# A nanobody against a darcynin family protein

Target, a darcynin family protein from Streptomycetaceae: MTYTILLTCDFAPSWLAFSRAERKRYRAEHVLPVFARHAGRITARFYDSESFHAEFSDLIRLETERLEHYFLLIEELRDCPLLVEGHVELRESFIAVENGYRVIPEAVLGTPTDTAARRSTDKELI

Starting nanobody, numbered sequentially: QVQLVESGGGLVQPGGSLRLSCAASGISLENTSYGWYRQAPGKQRELVARSRLSGTIKYADSVKGRFTISRDNDKSTVYLQMNSLKPEDTAVYYCNIREYYFRPGRIYQSWGQGTQVTVSS

Folding the sequences together gives this model.
């Protein structure tokens, strides 16, 4: 069973006021190591919007087989200075189980069943 | 409904001690992590101490050896013991609790309203 978590990122003016080089260095020193320490347990993909002024992803997609791995990662991530100081806020868009809709066997229905469906979970303010 | 109420702040002389309390109503402290943050005037909020879900305790370098985070599960209360206080510890102190639910998977985060700590002669 694979859990998919979508995190959206809101950038404060204070983050956007840093130089481009400083934002990149901050990410490499404080953010990426957190994901690297969890890489064997969590897959992360980083997505940018076309209006990416922040040198940081607007959306992060996480996948894991156990929610505990996500919880431990987010504990470390939320304590990094970027989030503690309020330069970036993370919002949990949803937590979903891959193929969360019931797959009905073709023999029962006589038609092919959709193989992928996403189910929204409650959003939490962080 | 979860509410966090900090208390125990006040005016103290350098070298003094204070114990902050954060009373958490509406939750059990099991499967939580909890922490203290502070914000001085004109400065960004910073982490002071956190007891993480993993059991690891993190302290800011500036408070190591002087501050201790703890909890009382029976009273649903988180504490910060602050010893050897310095003028640079002057700030509003905020309690933060994260609740982790496994079924369904959810994280809740709550902040207190803050309590003022002033270290001045």
């Amino acid at each position: 069973m694979t859990y998919t978590i979508l995190l959206t990122c809101d950038f404060a003016p204070s983050w956007l006021a840093f130089s481009r080089a400083e934002r990149k260095r901050y990410r490499a020193e404080h953010v990426l190591p957190v994901f690297a320490r969890h890489a064997g347990r969590i897959t992360a993909r980083f997505y940018d919007s076309e209006s990416f002024h922040a040198e940081f992803s607007d959306l992060i997609r996480l996948e894991t087989e156990r929610l505990e791995h996500y919880f431990l990662l987010i504990e470390e991530l939320r304590d990094c200075p970027l989030l503690v100081e309020g330069h970036v806020e993370l919002r949990e868009s949803f937590i979903a189980v891959e193929n969360g809709y019931r797959v009905i066997p073709e023999a029962v229905l006589g038609t092919p069943t959709d193989t992928a469906a996403r189910r929204s979970t409650d959003k939490e303010l962080i | 409904q979860v509410q966090l109420v900090e208390s125990g702040g006040g005016l103290v002389q350098p070298g003094g001690s204070l114990r902050l309390s954060c009373a958490a109503s509406g939750i059990s402290l099991e499967n939580t992590s909890y922490g203290w943050y502070r914000q001085a005037p004109g400065k960004q909020r910073e982490l002071v101490a956190r007891s993480r879900l993993s059991g690891t305790i993190k302290y800011a370098d500036s408070v190591k050896g002087r501050f201790t985070i703890s909890r009382d599960n029976d009273k649903s209360t988180v504490y910060l013991q602050m010893n050897s206080l310095k003028p640079e510890d002057t700030a509003v102190y905020y309690c933060n609790i994260r609740e982790y639910y496994f079924r369904p998977g959810r994280i809740y985060q709550s902040w207190g309203q803050g309590t003022q700590v002033t270290v001045s002669s």

The site centers on a helical stretch of the target, with hydrophobic L67, Y70 and F71 followed by charged E75, R78 and D79. The binder's CDR3 covers the hydrophobic end, while CDR1 and CDR2 meet E75 and the framework reaches D79, V84 and E85. Nothing here has been made or tested, so all structures and binding effects are predictions. Each mutant is built on the best design so far, called the incumbent, and compared with it.

## CDR3 and the hydrophobic patch

The first mutant changes F to Y at position 102 and I to V at position 107. Binder F102 packs against target L67, E68 and F71, and I107 against Y70 and F71. Together the changes sharply decrease predicted affinity. No reliable pose emerges; the added hydroxyl or the smaller side chain could be responsible.

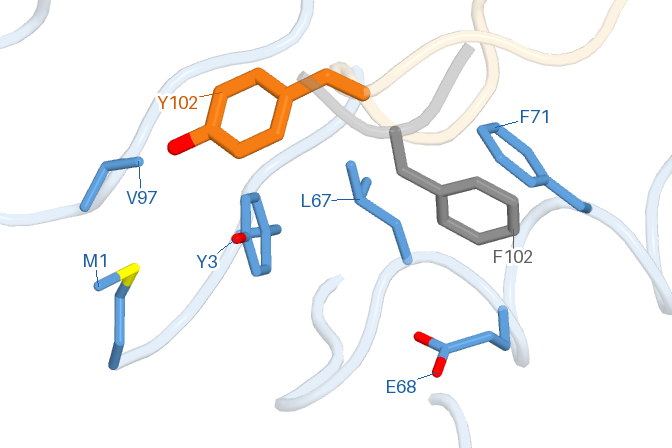
F to Y at position 102 near target L67, E68 and F71, overlaid on the earlier pose, with the old side chain gray, the new one orange and the target blue. The close-ups each come from a single predicted structure, whose polar contacts are dashed; the text goes by what most predictions agree on, which may be fewer bonds.

Next is G to P at position 105, where glycine only grazes target L67 and I95. The binder bearing it is predicted to stick better and becomes the incumbent. Proline packs on both residues, and the pose shifts so that binder V2, E99 and Y108 meet target R118. The ring probably adds hydrophobic surface while stiffening the loop.

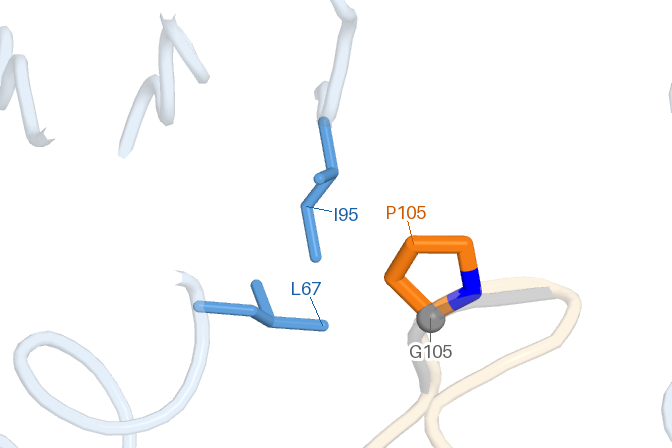
G to P at position 105 beside target L67 and I95, with the old binder overlaid on the new pose.

Binder I107 now touches target Y70, F71, I74 and E92. The mutant with I to P at position 107 is expected to bind far worse. It has no dependable pose. Proline has less reach and no backbone NH, either of which could unsettle this part of the loop.

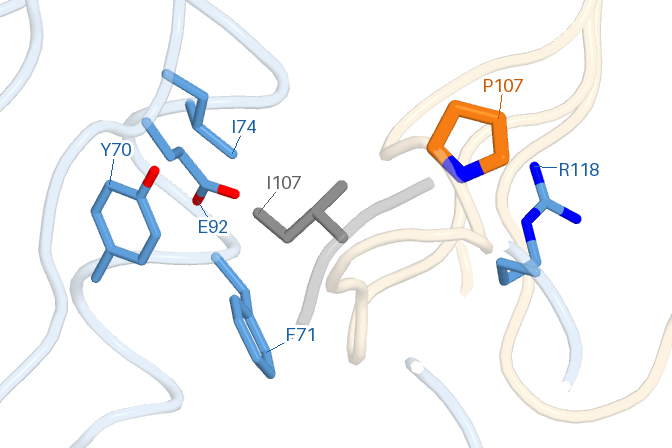
I to P at position 107 near target Y70, F71, I74 and E92, overlaid on the earlier pose.

## CDR3 and the target's tail

Consider Y to K at position 101 with P to N at position 104. Binder Y101 rests on target D114, and P104 brushes T111. The pair badly hurts predicted binding. Both new residues only skim target F71, and the shifted pose loses binder F102's packing on L67 and the V2 and E99 contacts with R118. The two effects cannot be separated here.

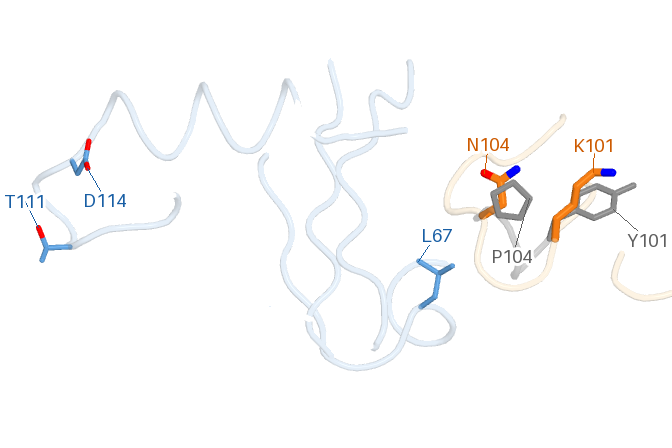
Y to K at position 101 and P to N at position 104, with target L67, T111 and D114.

If Y to H at position 101 is introduced alone, replacing the ring that lies on target D114, the predicted verdict is little change. Histidine lightly touches target F71 and K123. Some packing on R118 disappears, while binder R50 gains a salt bridge to D79. The tyrosine seems dispensable.

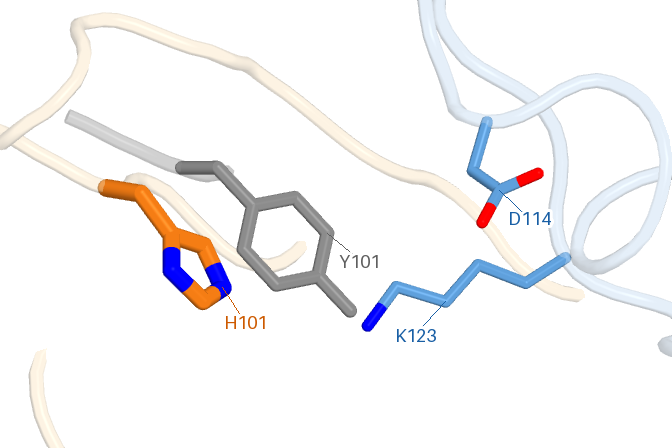
Y to H at position 101, with target D114 and K123.

Another mutant changes P to R at position 104, where proline hardly reaches target T111. It is a much weaker binder than the incumbent, by prediction. Arginine finds no stable partner, and the pose moves, costing binder R45 and L53 their hydrogen bonds to V84 and E75. Since both mutants lacking P104 fare badly, this proline probably matters for loop shape.

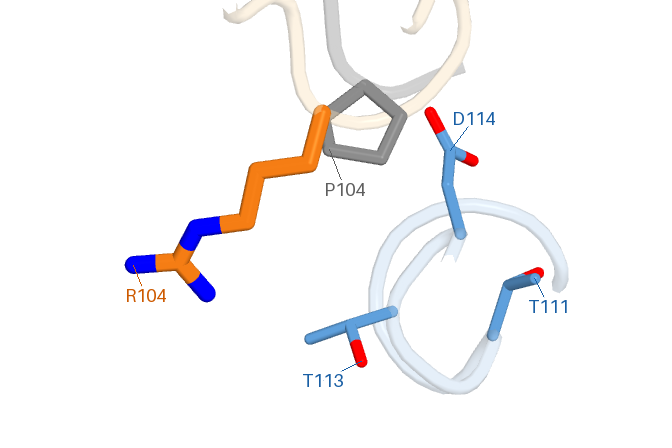
P to R at position 104, with target T111, T113 and D114.

## CDR2 and CDR3 along the helix

The next changes are Y to N at position 100 and S to W at position 110. Binder Y100 packs on target F71 and hydrogen-bonds to E75, while S110 grazes R118. They greatly decrease modelled affinity. No pose is trustworthy. Losing the ring against F71 is a plausible cause, though the bulky tryptophan may also interfere.

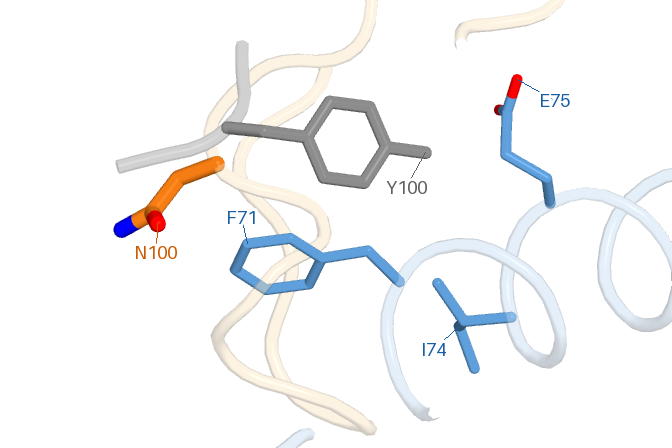
Y to N at position 100 near target F71, I74 and E75, overlaid on the earlier pose.

One mutant combines S to D at position 54, Y to N at position 101 and I to V at position 107. The old residues respectively brush target L72, rest on D114, and pack on Y70, F71, I74 and E92. This binder is predicted to stick about as well as the incumbent, which stays. In a shifted pose, D54 packs on L72, N101 skims F71, and V107 keeps F71 and E92. Valine is thus tolerable here, which casts suspicion on Y102 in the first mutant, although the backgrounds differ.

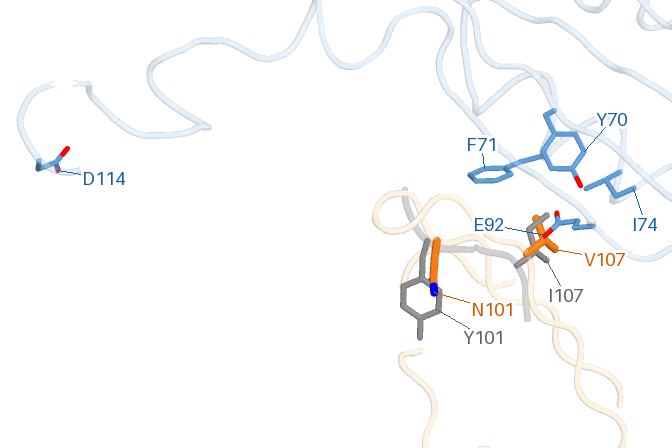
I to V at position 107 and Y to N at position 101, with target Y70, F71, I74, E92 and D114.

Binder R106 makes only glancing contact with target F71. The mutant with R to K at position 106 probably binds about equally in the model. Lysine keeps both the charge and the faint contact, so little seems to depend on arginine itself.

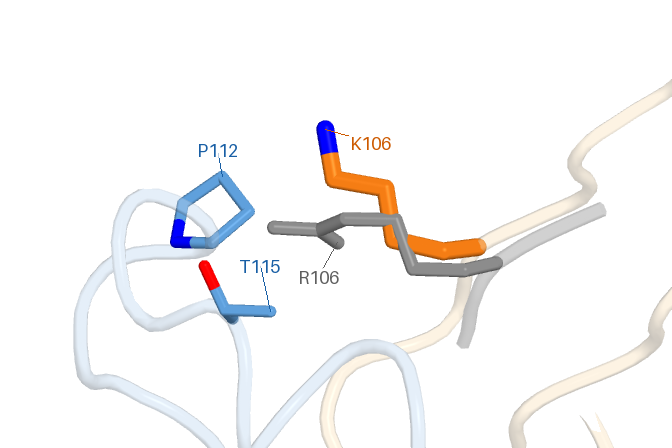
R to K at position 106, with target P112 and T115.

Now take R to M at position 50 with I to F at position 107. Binder R50 forms a salt bridge with target E75, and I107 sits against Y70, F71, I74 and E92. Predicted binding suffers heavily. The complex has no convincing pose. Methionine removes a charge facing an acidic surface, and phenylalanine may crowd the patch, but neither is tested alone.

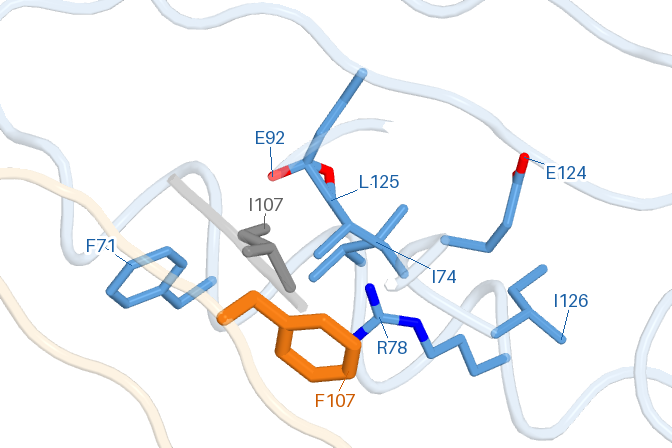
I to F at position 107, with target residues including F71, I74, R78 and E92.

If R to F at position 103 replaces the arginine that skims target V108 and D114, the expected verdict is no real change. Phenylalanine makes no lasting contact. The pose shifts, trading contacts at target R118 for a salt bridge from binder R50 to D79. This side chain appears peripheral.

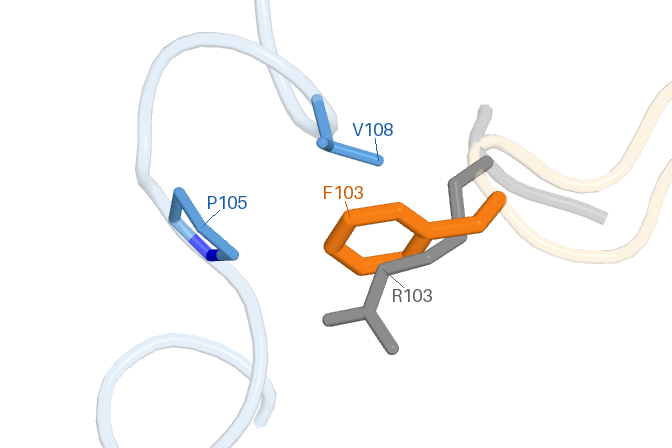
R to F at position 103, with the target's P105 and V108.

The following mutant has R to Y at position 98, Y to N at position 101 and I to M at position 107. Binder R98 bridges target E75 and D79 but lies near the like-charged R78; Y101 rests on D114, and I107 on the patch around F71. It is predicted to be a far weaker binder. Y98 packs on I74 and R78 and hydrogen-bonds to R78, N101 brushes L67 and F71, and M107 holds I74 and E92 but leaves Y70 and F71. Binder Y37 and L47 lose D79 as the pose moves. Because N101 is tolerated elsewhere, the other changes are the likelier culprits.

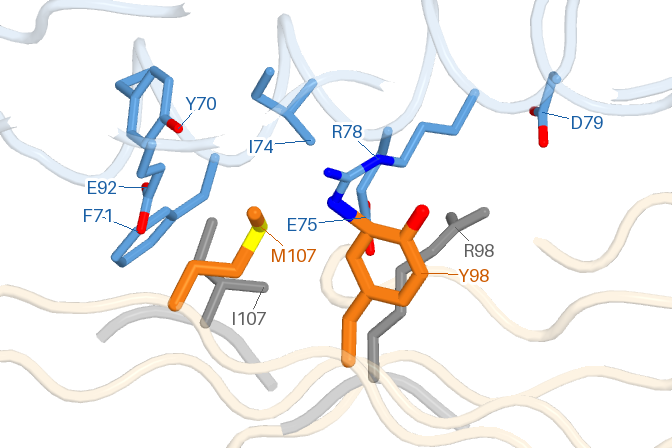
I to M at position 107 and R to Y at position 98, with target Y70, F71, I74, E75, R78, D79 and E92.

Next come P to L at position 105 and I to T at position 107. Binder P105 packs on target L67 and I95, and I107 on Y70, F71, I74 and E92. The changes strongly decrease computed affinity. No credible pose remains, perhaps because leucine loosens the loop or threonine brings a hydroxyl into a hydrophobic contact.

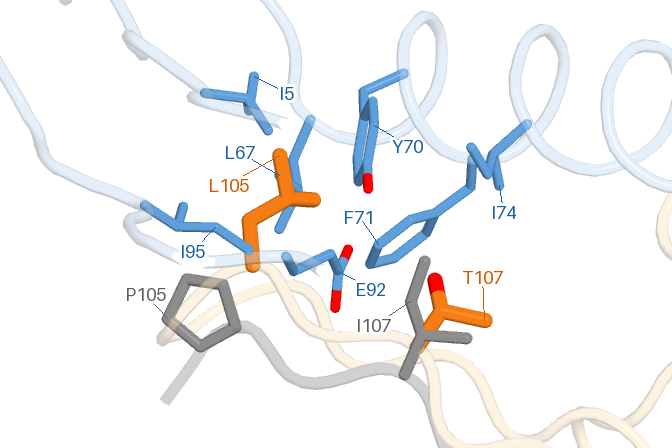
P to L at position 105 and I to T at position 107 near target L67, Y70, F71 and I95, overlaid on the earlier pose.

Another mutant joins R to L at position 98, Y to F at position 100 and R to E at position 103. Binder R98 pairs with target E75 and D79 beside R78, Y100 touches F71 and E75, and R103 grazes V108 and D114. This binder is predicted to stick better and takes over as incumbent. L98 packs on R78 and I126, F100 packs on F71 and E75, and E103 has no steady partner. The pose shifts, and binder R50 loses its bridge to E75. Relief of repulsion at position 98 may help, but it cannot be the whole story: Y98 also removes the charge, and binder R45 now approaches R78. No single change can be credited.

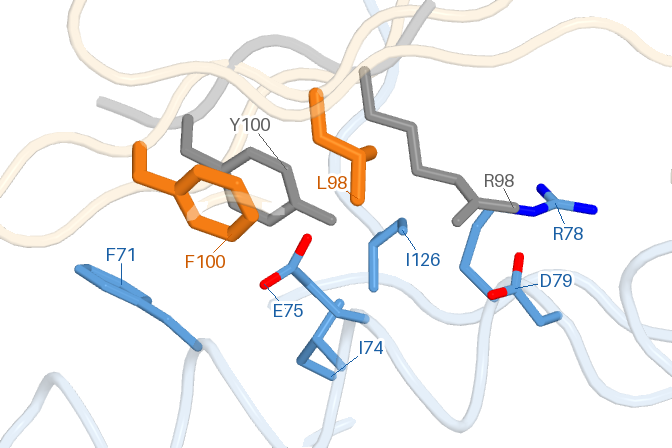
R to L at position 98 and Y to F at position 100, with target F71, I74, E75, R78, D79 and I126.

In this pose, binder Y101 brushes target F71 and K123, and R106 brushes F71, E92, I104 and V108. The mutant with Y to N at position 101 and R to L at position 106 is expected to bind about equally. N101 still skims F71. L106 packs on target I5, L67, Y70 and I95, and its backbone hydrogen-bonds to E92, but binder P105 loses L67 and I95. One hydrophobic contact apparently substitutes for another, and the incumbent stays.

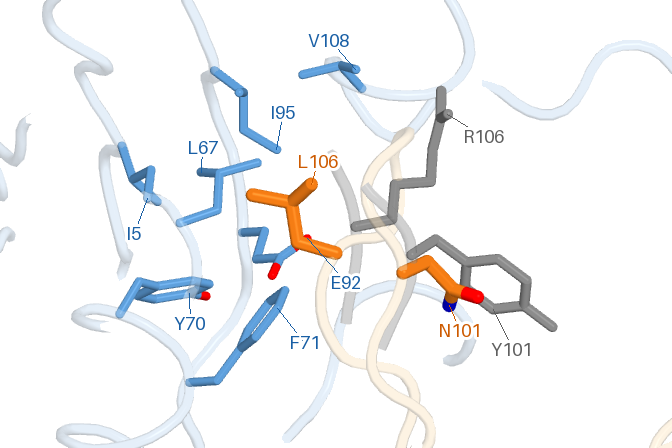
R to L at position 106 and Y to N at position 101, with target I5, L67, Y70, F71, E92 and I95.

## CDR1 and CDR3 around target E75 and F71

Consider S to I at position 33, L to V at position 98 and F to L at position 100. Binder S33 hydrogen-bonds to target E75, L98 packs on R78 and I126, and F100 on F71 and E75. The combination severely hurts predicted binding. It gives no reliable pose. Losing the hydrogen bond, shortening position 98 or removing the aromatic ring could each contribute.

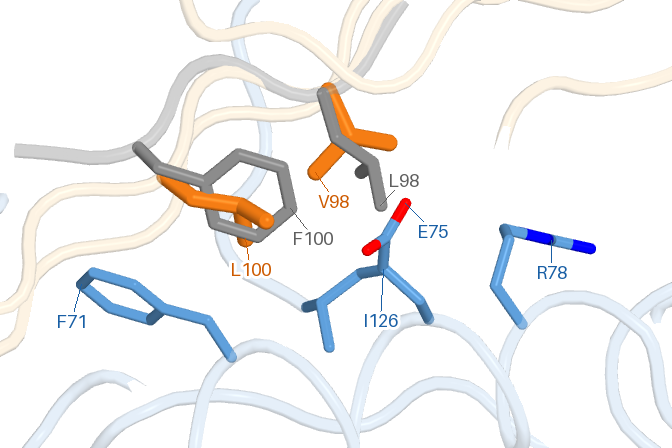
F to L at position 100 and L to V at position 98 near target F71, E75, R78 and I126, overlaid on the earlier pose.

Binder S33 bonds to target E75, and F102 lies on L67, E68 and F71. If S to H at position 33 and F to Q at position 102 are introduced, the predicted verdict is improvement, making this the incumbent. H33 keeps the hydrogen bond and adds packing on E75, while Q102 retains L67 and F71. Binder R45 gains a hydrogen bond to the L83 backbone, R50 bridges D79, and L53 packs on F71. Histidine may fill the space better than serine, but the changes are only tested together.

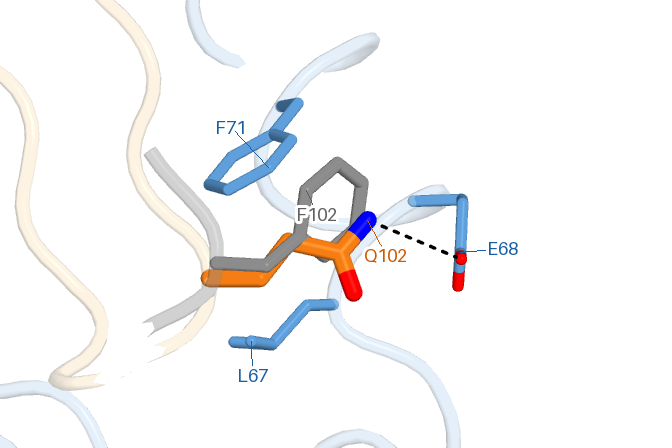
F to Q at position 102, with target L67, E68 and F71.

## What the target wants

That last mutant is the best overall, with a confidently modelled interface and far better predicted binding than the start. It carries H33, L98, F100, Q102, E103 and P105.

Final nanobody: QVQLVESGGGLVQPGGSLRLSCAASGISLENTHYGWYRQAPGKQRELVARSRLSGTIKYADSVKGRFTISRDNDKSTVYLQMNSLKPEDTAVYYCNILEFYQEPPRIYQSWGQGTQVTVSS

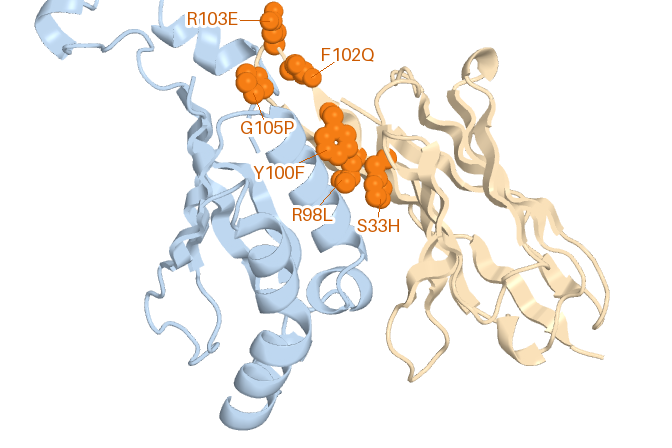
The final complex, with the target pale blue, the binder pale orange and side chains that differ from the start as orange spheres.

The predictions favor a shaped CDR3 that covers the target's hydrophobic patch. That means proline at binder position 104, apparently for conformation, proline at 105 against L67 and I95, an aromatic ring at 100 against F71, and isoleucine at 107 against Y70, F71 and I74, with valine tolerated in one setting. Position 102 can reach L67 and F71 without being aromatic.

At the charged end, the favored design has a hydrogen-bonding side chain at binder position 33 and L53 against target E75, leucine at 98 against R78, and R50 and R52 paired with D79. Framework Y37, Q44 and R45 hold the region around target V84 and E85. Binder positions 101, 103 and 106 are comparatively permissive.

The clearest changes to avoid are proline at 107 and arginine at 104, each strongly disfavored alone. Removing the ring at 100, the charge at 50 or the polar group at 33, or placing F, M or T at 107, is also suspect, though only on evidence from combined changes. Extra salt bridges to target D79 are not enough by themselves, since they also appear in mutants predicted to bind far worse.